# Designing a minibinder against a CBS-domain protein

The target is a CBS-domain-containing protein from Magnetobacterium.

Target sequence: MIGDKKVQEMMVDIFEMPHIPYWFTIKQALRLLRKSYPDVKSYPYSMMILVFDEKYHLLGSVSIQEILRGLEPEILSPAMLVGAFKDDCQLPATSWEALFDIKGKEVLQHPVSEIMTPIDTFVNHDDPVTKAAYMMFCHNIPILPVLEGKKKLLGIIRMADIFHCIAAAI

Starting binder: MSQLERLLKEVENNEVDEESEEYKERMIRLIRKAMKGELTKEDREEIEELKEKSVKIYKKDGSPGGMAMYTAADLLLDILDEQD

The two are predicted to dock like this:
Amino acid sequence: MIGDKKVQEMMVDIFEMPHIPYWFTIKQALRLLRKSYPDVKSYPYSMMILVFDEKYHLLGSVSIQEILRGLEPEILSPAMLVGAFKDDCQLPATSWEALFDIKGKEVLQHPVSEIMTPIDTFVNHDDPVTKAAYMMFCHNIPILPVLEGKKKLLGIIRMADIFHCIAAAI
Amino acid sequence: MSQLERLLKEVENNEVDEESEEYKERMIRLIRKAMKGELTKEDREEIEELKEKSVKIYKKDGSPGGMAMYTAADLLLDILDEQD
Repeated sequence: MIGDKKVQEMMVDIFEMPHIPYWFTIKQALRLLRKSYPDVKSYPYSMMILVFDEKYHLLGSVSIQEILRGLEPEILSPAMLVGAFKDDCQLPATSWEALFDIKGKEVLQHPVSEIMTPIDTFVNHDDPVTKAAYMMFCHNIPILPVLEGKKKLLGIIRMADIFHCIAAAI
Repeated sequence: MSQLERLLKEVENNEVDEESEEYKERMIRLIRKAMKGELTKEDREEIEELKEKSVKIYKKDGSPGGMAMYTAADLLLDILDEQD
């Protein structure tokens, strides 16, 4: 039964996930994500990098979405997309074919802290997996950091792992 | 400040337990070697050893020095890979 499982039984160990300081560049994050997840068809929405401060507290995460948005900040920033939605998503001053033409772009040198999604909620390693699932829906996030005690990050539990567990029981 | 200088400071400023200080000092020496442009393929095995040790250091008590060493080791390996 999924209800009998604890988060620690299903989590991904922190050292099985890529992680970087907040001052790493977008270029470094893109290369790391590609290197860490070479079979992209198996993990398209679970591909992420954890971002830490200089004392190695978790600050947030960078996934495919954050990277792609960060490559076109003048078009894909949240503020620009609010305006685009009001204009029936018309592409403002460029062609569709010019999107993501990133060769030589200075934006690749920007720090990942400018594009990361902050993470400020977690579960404990001995919490039920079903609590983690509920928290993911409550906060509209596909992953949760897993702690031991108040401060020791052990790993990440992902919605895909929970789905896999349920699917395997059928 | 260069990325290697930032990593050096992060390794220096994040504590490990006393029995792990030898590994921290070896990591610091390797970062300084890279800062001088002297990192070579012969250093790869020691960097990988220290990366594995850093996992054990962190898992023992959650010491942020273990994470700093792990991150530094990864960057040094990336530097070696770029030389190829």

The structures and binding outcomes described here are computed predictions, with no experimental measurements behind them.

## Around target Trp23 and Phe15

The first variant combines Q3M and R6W in binder helix 1, and its predicted grip on the target is far looser than that of the starting design. Before the mutations, binder Gln3 and Arg6 both lie against target Trp23, and Gln3 hydrogen bonds to target Gln28. Afterward, the binder cannot be placed reliably, so there are no new contacts to interpret and neither mutation can be singled out. The starting design remains the parent, the best design so far and the basis of the next variant.

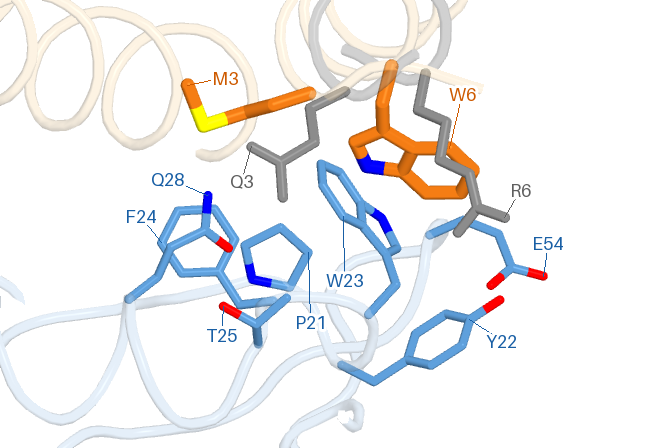
Q3M and R6W near target Trp23 and Gln28, with old side chains in gray, new ones in orange and target residues in blue. Each close-up shows one of several predicted models, with close polar atoms joined by dashes; only those that persist from model to model count as bonds in the text.

Carrying L7M, also in helix 1, the modeled complex appears more stable than the parent. Both leucine and methionine touch target Trp23, so the partner is unchanged. Methionine is unbranched and flexible, with a polarizable sulfur that suits aromatic rings, and it may settle more closely against the indole. L7M is carried forward.

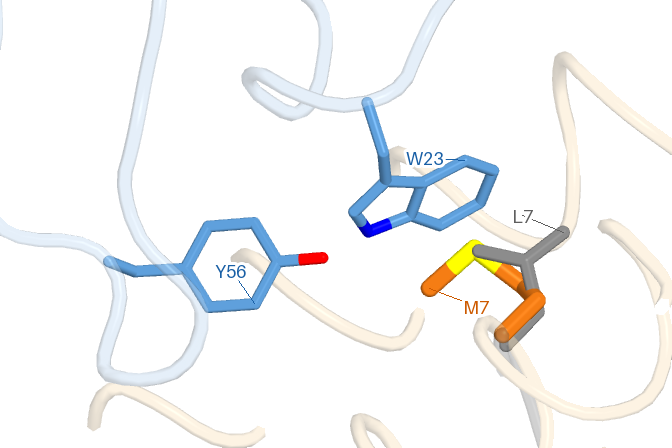
L7M beside target Trp23 and Tyr56.

With V55E in helix 3, the binder is predicted to perform much like the parent. Glutamate keeps valine's contact with target Phe15, presumably through its methylene groups, but brings a negative charge close to target Asp13. Any repulsion seems to be small or offset, and Val55 stays.

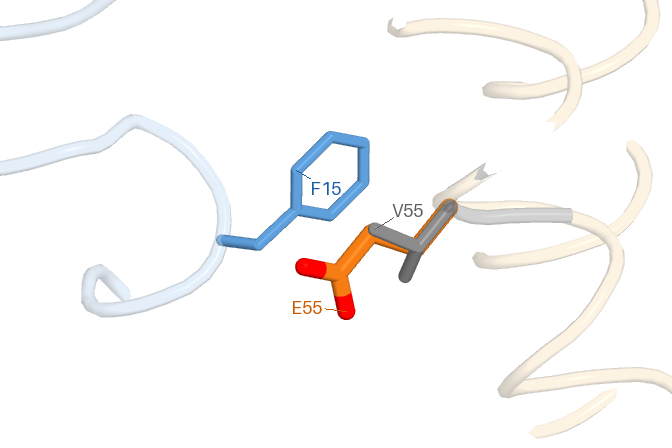
V55E beside target Phe15.

The sequence containing R6V is predicted to bind the target more loosely. Valine still touches target Trp23, as arginine does, but binder Glu10, a helical turn away, loses its hydrogen bond and packing with that tryptophan and its contact with target Glu54. A new salt bridge between binder Asp78 and target Arg31 apparently does not compensate. The cost may therefore be indirect, arising at Glu10, and the mutation is dropped.

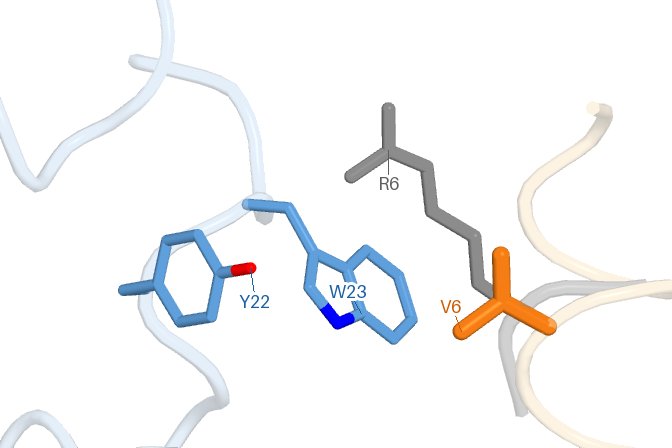
R6V near target Tyr22 and Trp23.

## Target His19, target Tyr56 and a binder loop

When Y70H and L77E are modeled together in helix 4, the stability of the complex is essentially unaffected. Binder His70 keeps the tyrosine's contacts with target Phe15 and His19 and adds a hydrogen bond to the latter, while binder Thr71 loses touch with target Tyr56. Position 77 has no lasting target contact as either leucine or glutamate. A smaller aromatic ring seems acceptable at position 70, although the pair could conceal opposing effects. Neither mutation is kept.

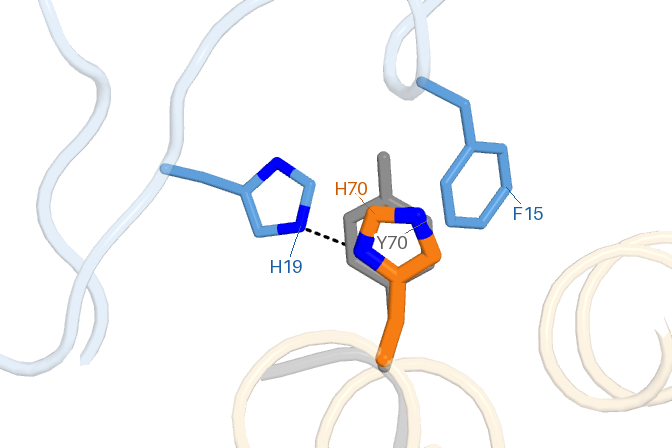
Y70H beside target Phe15 and His19.

The E10L change in helix 1 is predicted to hurt binding severely. Binder Glu10 hydrogen bonds to target Trp23 and Tyr56 and rests against both, as well as target Glu54. Leucine still touches Glu54 and Tyr56, but makes neither hydrogen bond and loses Trp23 entirely. Binder Ala68 and Thr71 also stop packing against Tyr56, though Thr71 gains a hydrogen bond to it and binder Met7 reaches target Phe24. The likely lesson is that these aromatic side chains need a partner for their NH and OH groups, which a hydrocarbon cannot provide. Glu10 stays.

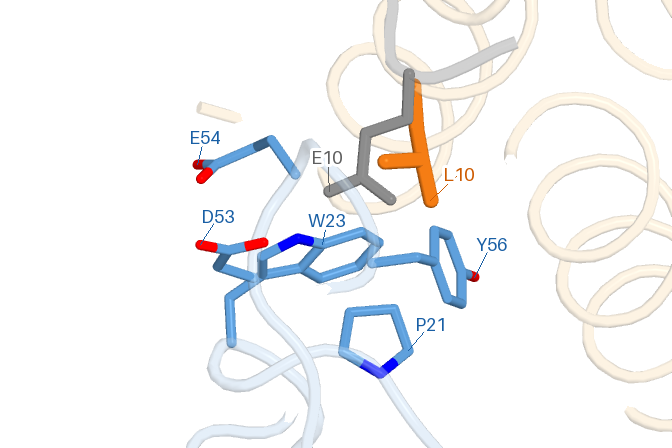
E10L among target Trp23, Glu54 and Tyr56.

The D61Q variant, altered in the loop between helices 3 and 4, has a looser predicted grip than the parent. Binder Asp61 only grazes target Lys152, and glutamine finds no consistent partner. Elsewhere, binder Asn14 loses its hydrogen bond to the backbone of target Glu54, binder Lys59 loses its backbone hydrogen bond to target Lys152, and binder Glu10 no longer rests against target Tyr56. New contacts, including binder Pro64 with Tyr56, do not seem to make up for this. Aspartate may help set the shape of the loop, and it is retained.

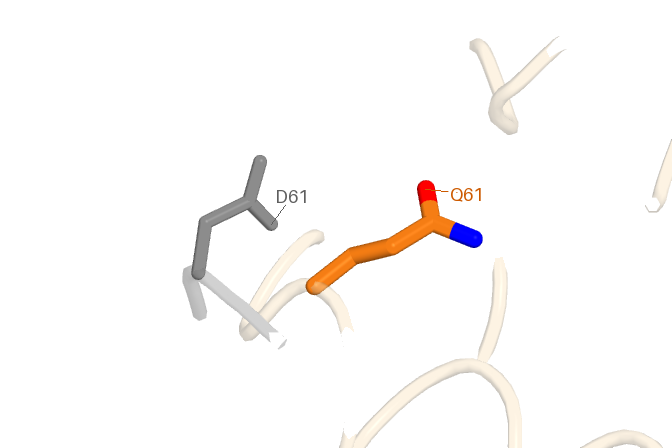
D61Q, with no target residue near enough to be drawn.

## Along binder helices 3 and 4

Carrying D74Y in helix 4, the computed complex appears more stable than the parent. Binder Asp74 has no persistent contact with the target, whereas tyrosine reaches target Pro18, His19 and Leu32. A large ring can cover this mostly nonpolar surface as a short, charged side chain cannot, which probably explains the gain. Binder Asn14 and Tyr58 also pick up contacts with target Tyr56 and Ile14, respectively. The improvement comes even though target Lys35 loses its salt bridge to binder Asp78 and now lies near the like charge of binder Arg44. D74Y joins L7M in the parent.

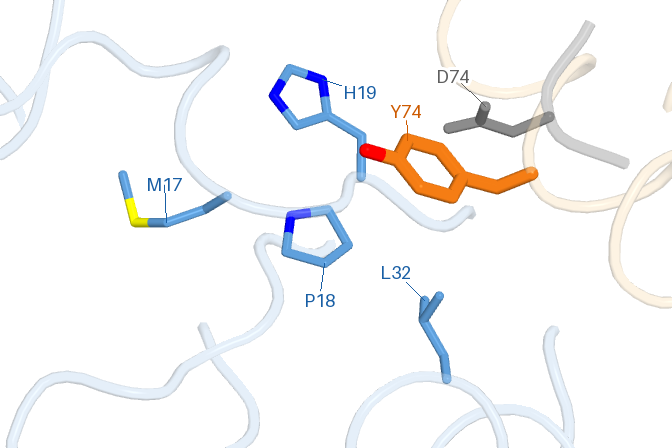
D74Y near target Pro18, His19 and Leu32.

With T71P in the same helix, the binder is predicted to underperform the parent by a wide margin. Binder Thr71 sits against target Ile20, Pro21 and Tyr56, and proline retains only Pro21. Binder Glu10 also loses its hold on target Tyr56 and lies close to the like charge of target Glu54, while the hydrogen bond from binder Asn14 disappears. Proline lacks the backbone NH that a helix needs, so a distortion may spread across the interface. Thr71 is kept.

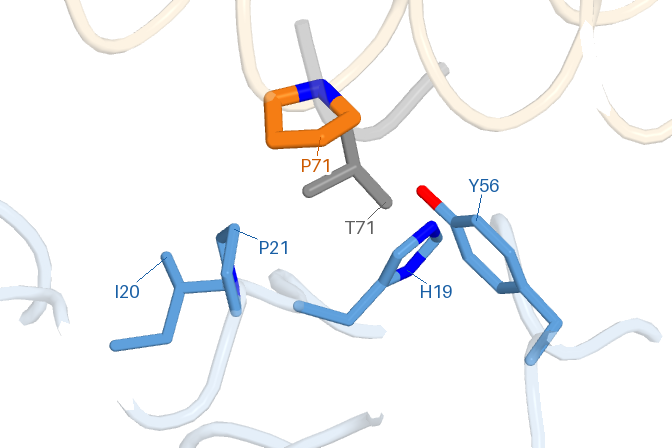
T71P among target His19, Ile20, Pro21 and Tyr56.

The sequence containing K59R in helix 3 is expected to bind about as tightly as the parent. Arginine reproduces lysine's salt bridge to target Asp13, its contact with target Phe15 and its backbone hydrogen bond to target Lys152. Only the packing of binder Asp81 against target Lys35 is lost. Either long, positive side chain appears to serve, and Lys59 remains.

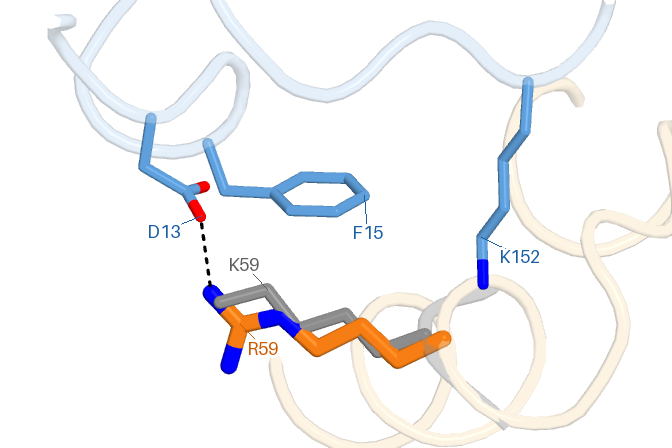
K59R near target Asp13, Phe15 and Lys152.

When I47V and M67L are modeled together, the complex is stabilized. Binder position 47, in helix 3, makes no sustained target contact before or after. In helix 4, binder Met67 touches target Ile14, Phe15, His19, Phe52 and Tyr56, while leucine keeps only Phe15 and Tyr56. Farther along, binder Glu82 gains packing against target Arg31. Touching more residues is thus not always better. Leucine may benefit from having less flexibility to lose on binding, but Val47 could contribute through the binder's own fold, so the credit cannot be divided. Both mutations are carried forward.

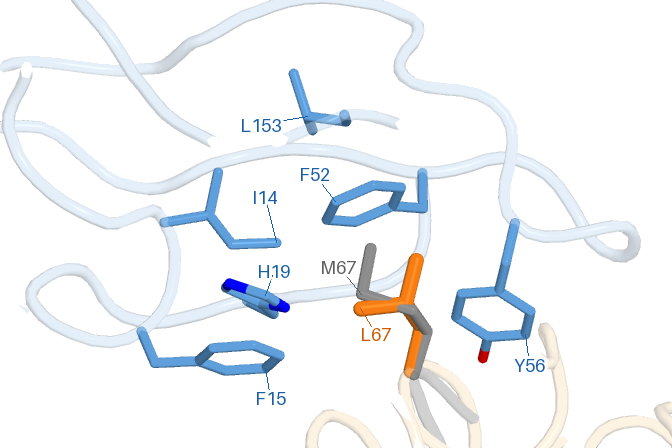
M67L among target Ile14, Phe15, His19, Phe52 and Tyr56.

## The contact faces of binder helices 1 and 4

The paired changes Q3W and R6Q are predicted to hurt binding greatly. Both new side chains still touch target Trp23, but position 3 loses its hydrogen bond to target Gln28. Binder Met7 comes away from Trp23 and binder Thr71 from target Ile20, while binder Tyr74 and Asp78 gain polar contacts with target Ser36 and Lys35, respectively. A bulky tryptophan might displace helix 1, though its effect cannot be separated from that of R6Q. The parent is unchanged.

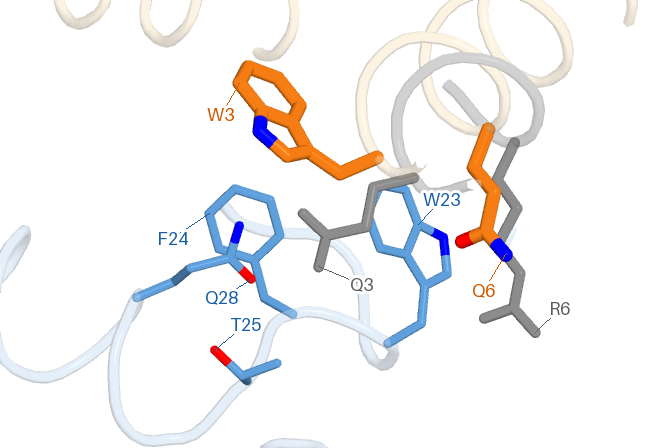
Q3W and R6Q near target Trp23 and Gln28.

The E82W variant's predicted grip is not appreciably tighter or looser than the parent's. Near the end of helix 4, binder Glu82 lies along target Arg31 and forms a salt bridge with it. Tryptophan gives up that charge pair but touches both Arg31 and target Arg34. Aromatic rings interact well with arginine, so this may be an even trade. Glu82 stays.

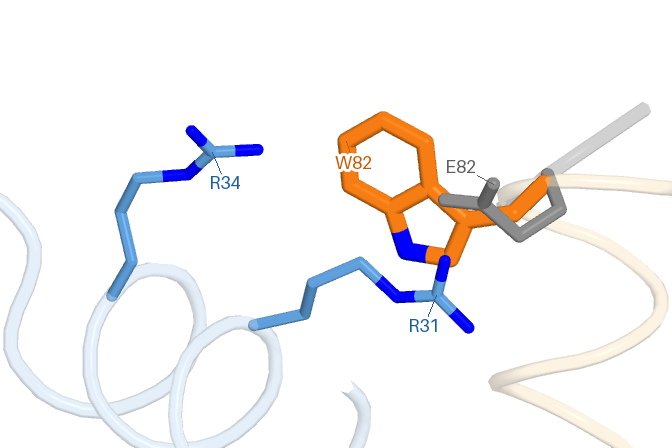
E82W beside target Arg31 and Arg34.

Carrying Q3N, the modeled complex appears less stable than the parent. Asparagine preserves the contact with target Trp23 but loses the hydrogen bond to target Gln28, probably because it is one methylene shorter. Relief of the like-charge approach between binder Arg44 and target Lys35 does not rescue it. This single mutation suggests that glutamine's reach matters, and Gln3 is retained.

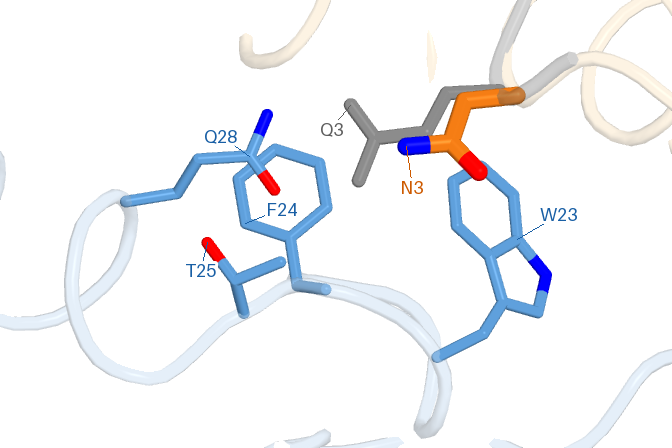
Q3N near target Trp23, Thr25 and Gln28.

With L67V, the binder is predicted to fall far short of the parent. Binder Leu67 spans target Phe15 and Tyr56, whereas valine reaches only Tyr56. Binder Glu10 loses its packing against that tyrosine, binder Asn14 its hydrogen bond to target Glu54, and binder Tyr58 its contact with target Lys152. Valine is shorter than both leucine and methionine and less suited to a helix, so it probably cannot bridge the two rings. Leu67 stays.

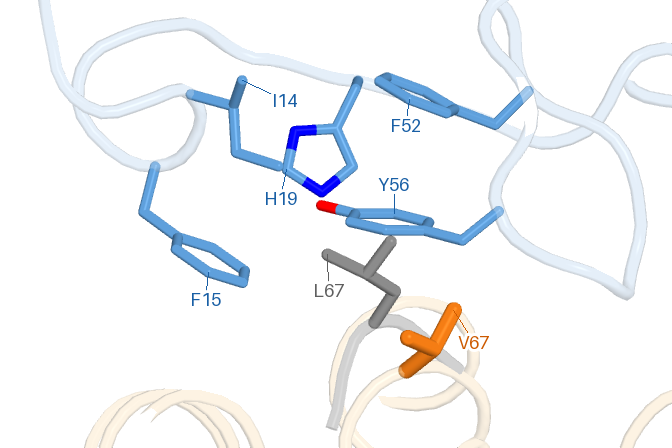
L67V among target Phe15, His19, Phe52 and Tyr56.

The sequence containing Q3E and Y74V is predicted to bind far more loosely. Binder Glu3 keeps glutamine's contacts with target Trp23 and Gln28. Binder Val74 keeps target Leu32 and finds target Phe24, but gives up target Pro18 and His19. Binder Glu10 also loses packing against target Trp23 and Tyr56, and the hydrogen bond from binder Asn14 is lost again. Removal of the tyrosine ring is a plausible cause, although the added charge at position 3 may contribute. Both mutations are discarded.

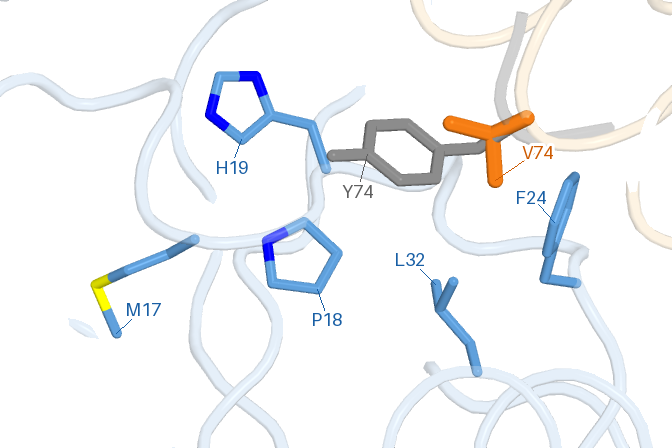
Y74V near target Pro18, His19, Phe24 and Leu32.

When R6I is modeled, the complex is about as stable as before. Isoleucine takes over arginine's contact with target Trp23, and binder Glu10 keeps its interactions. A positive charge therefore seems unnecessary here, and branching near the backbone cannot alone explain the R6V result, since isoleucine shares it. The extra carbon may help, though the two variants have different parents. Arg6 remains.

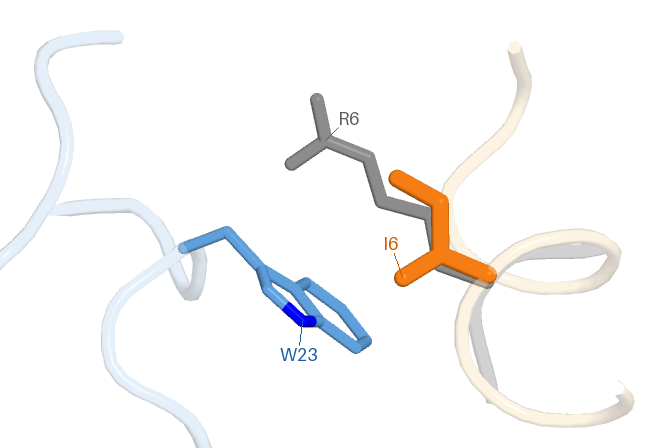
R6I beside target Trp23.

The D78G change in helix 4 is predicted to be roughly neutral for binding. In this parent, binder Asp78 forms a salt bridge with target Arg31. Glycine removes it, and binder Glu82 also stops packing against that arginine. Water competes strongly for exposed charges, which may be why the bridge counts for little. The mutation is not adopted.

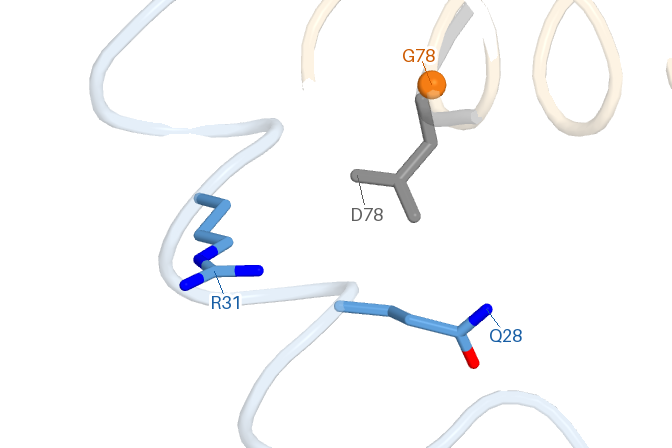
D78G near target Gln28 and Arg31.

## The interface as a whole

The best design carries L7M, I47V, M67L and D74Y. It is predicted to bind far better than the starting design, and its interface is modeled with confidence.

Final binder: MSQLERMLKEVENNEVDEESEEYKERMIRLIRKAMKGELTKEDREEVEELKEKSVKIYKKDGSPGGLAMYTAAYLLLDILDEQD

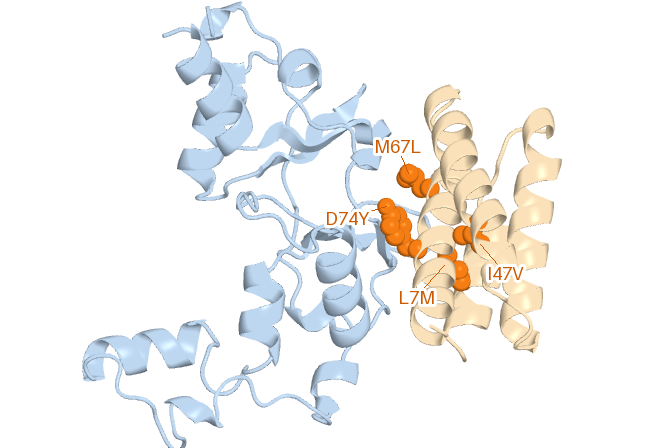
The final complex, with the target in pale blue, the binder in pale orange and the side chains that differ from the start as orange spheres.

On binder helix 1, the predictions favor a mix of polar and nonpolar side chains around target Trp23. Glutamate at position 10 accepts hydrogen bonds from target Trp23 and Tyr56, glutamine at 3 reaches target Gln28, and methionine at 7 is preferred to leucine. Position 6 accepts arginine or isoleucine, while valine fares worse.

On binder helix 4, they favor a nonpolar residue at 67 long enough to span target Phe15 and Tyr56, threonine over proline at 71, and tyrosine at 74 to cover target Pro18, His19 and Leu32. Tyrosine or histidine appears to serve at 70, as does lysine or arginine at 59 in helix 3, opposite target Asp13. The salt bridges from binder positions 78 and 82 each seem dispensable when changed singly.

The predictions argue against replacing binder Glu10 with a nonpolar residue, shortening the side chains at 3 or 67, and putting proline within the contact face of helix 4. They also advise caution with tryptophan at 3 or 6 and a small residue at 74, although these appear as mutations only in pairs, and with changes to the binder's loop residue Asp61, which seems to matter despite having almost no contact with the target.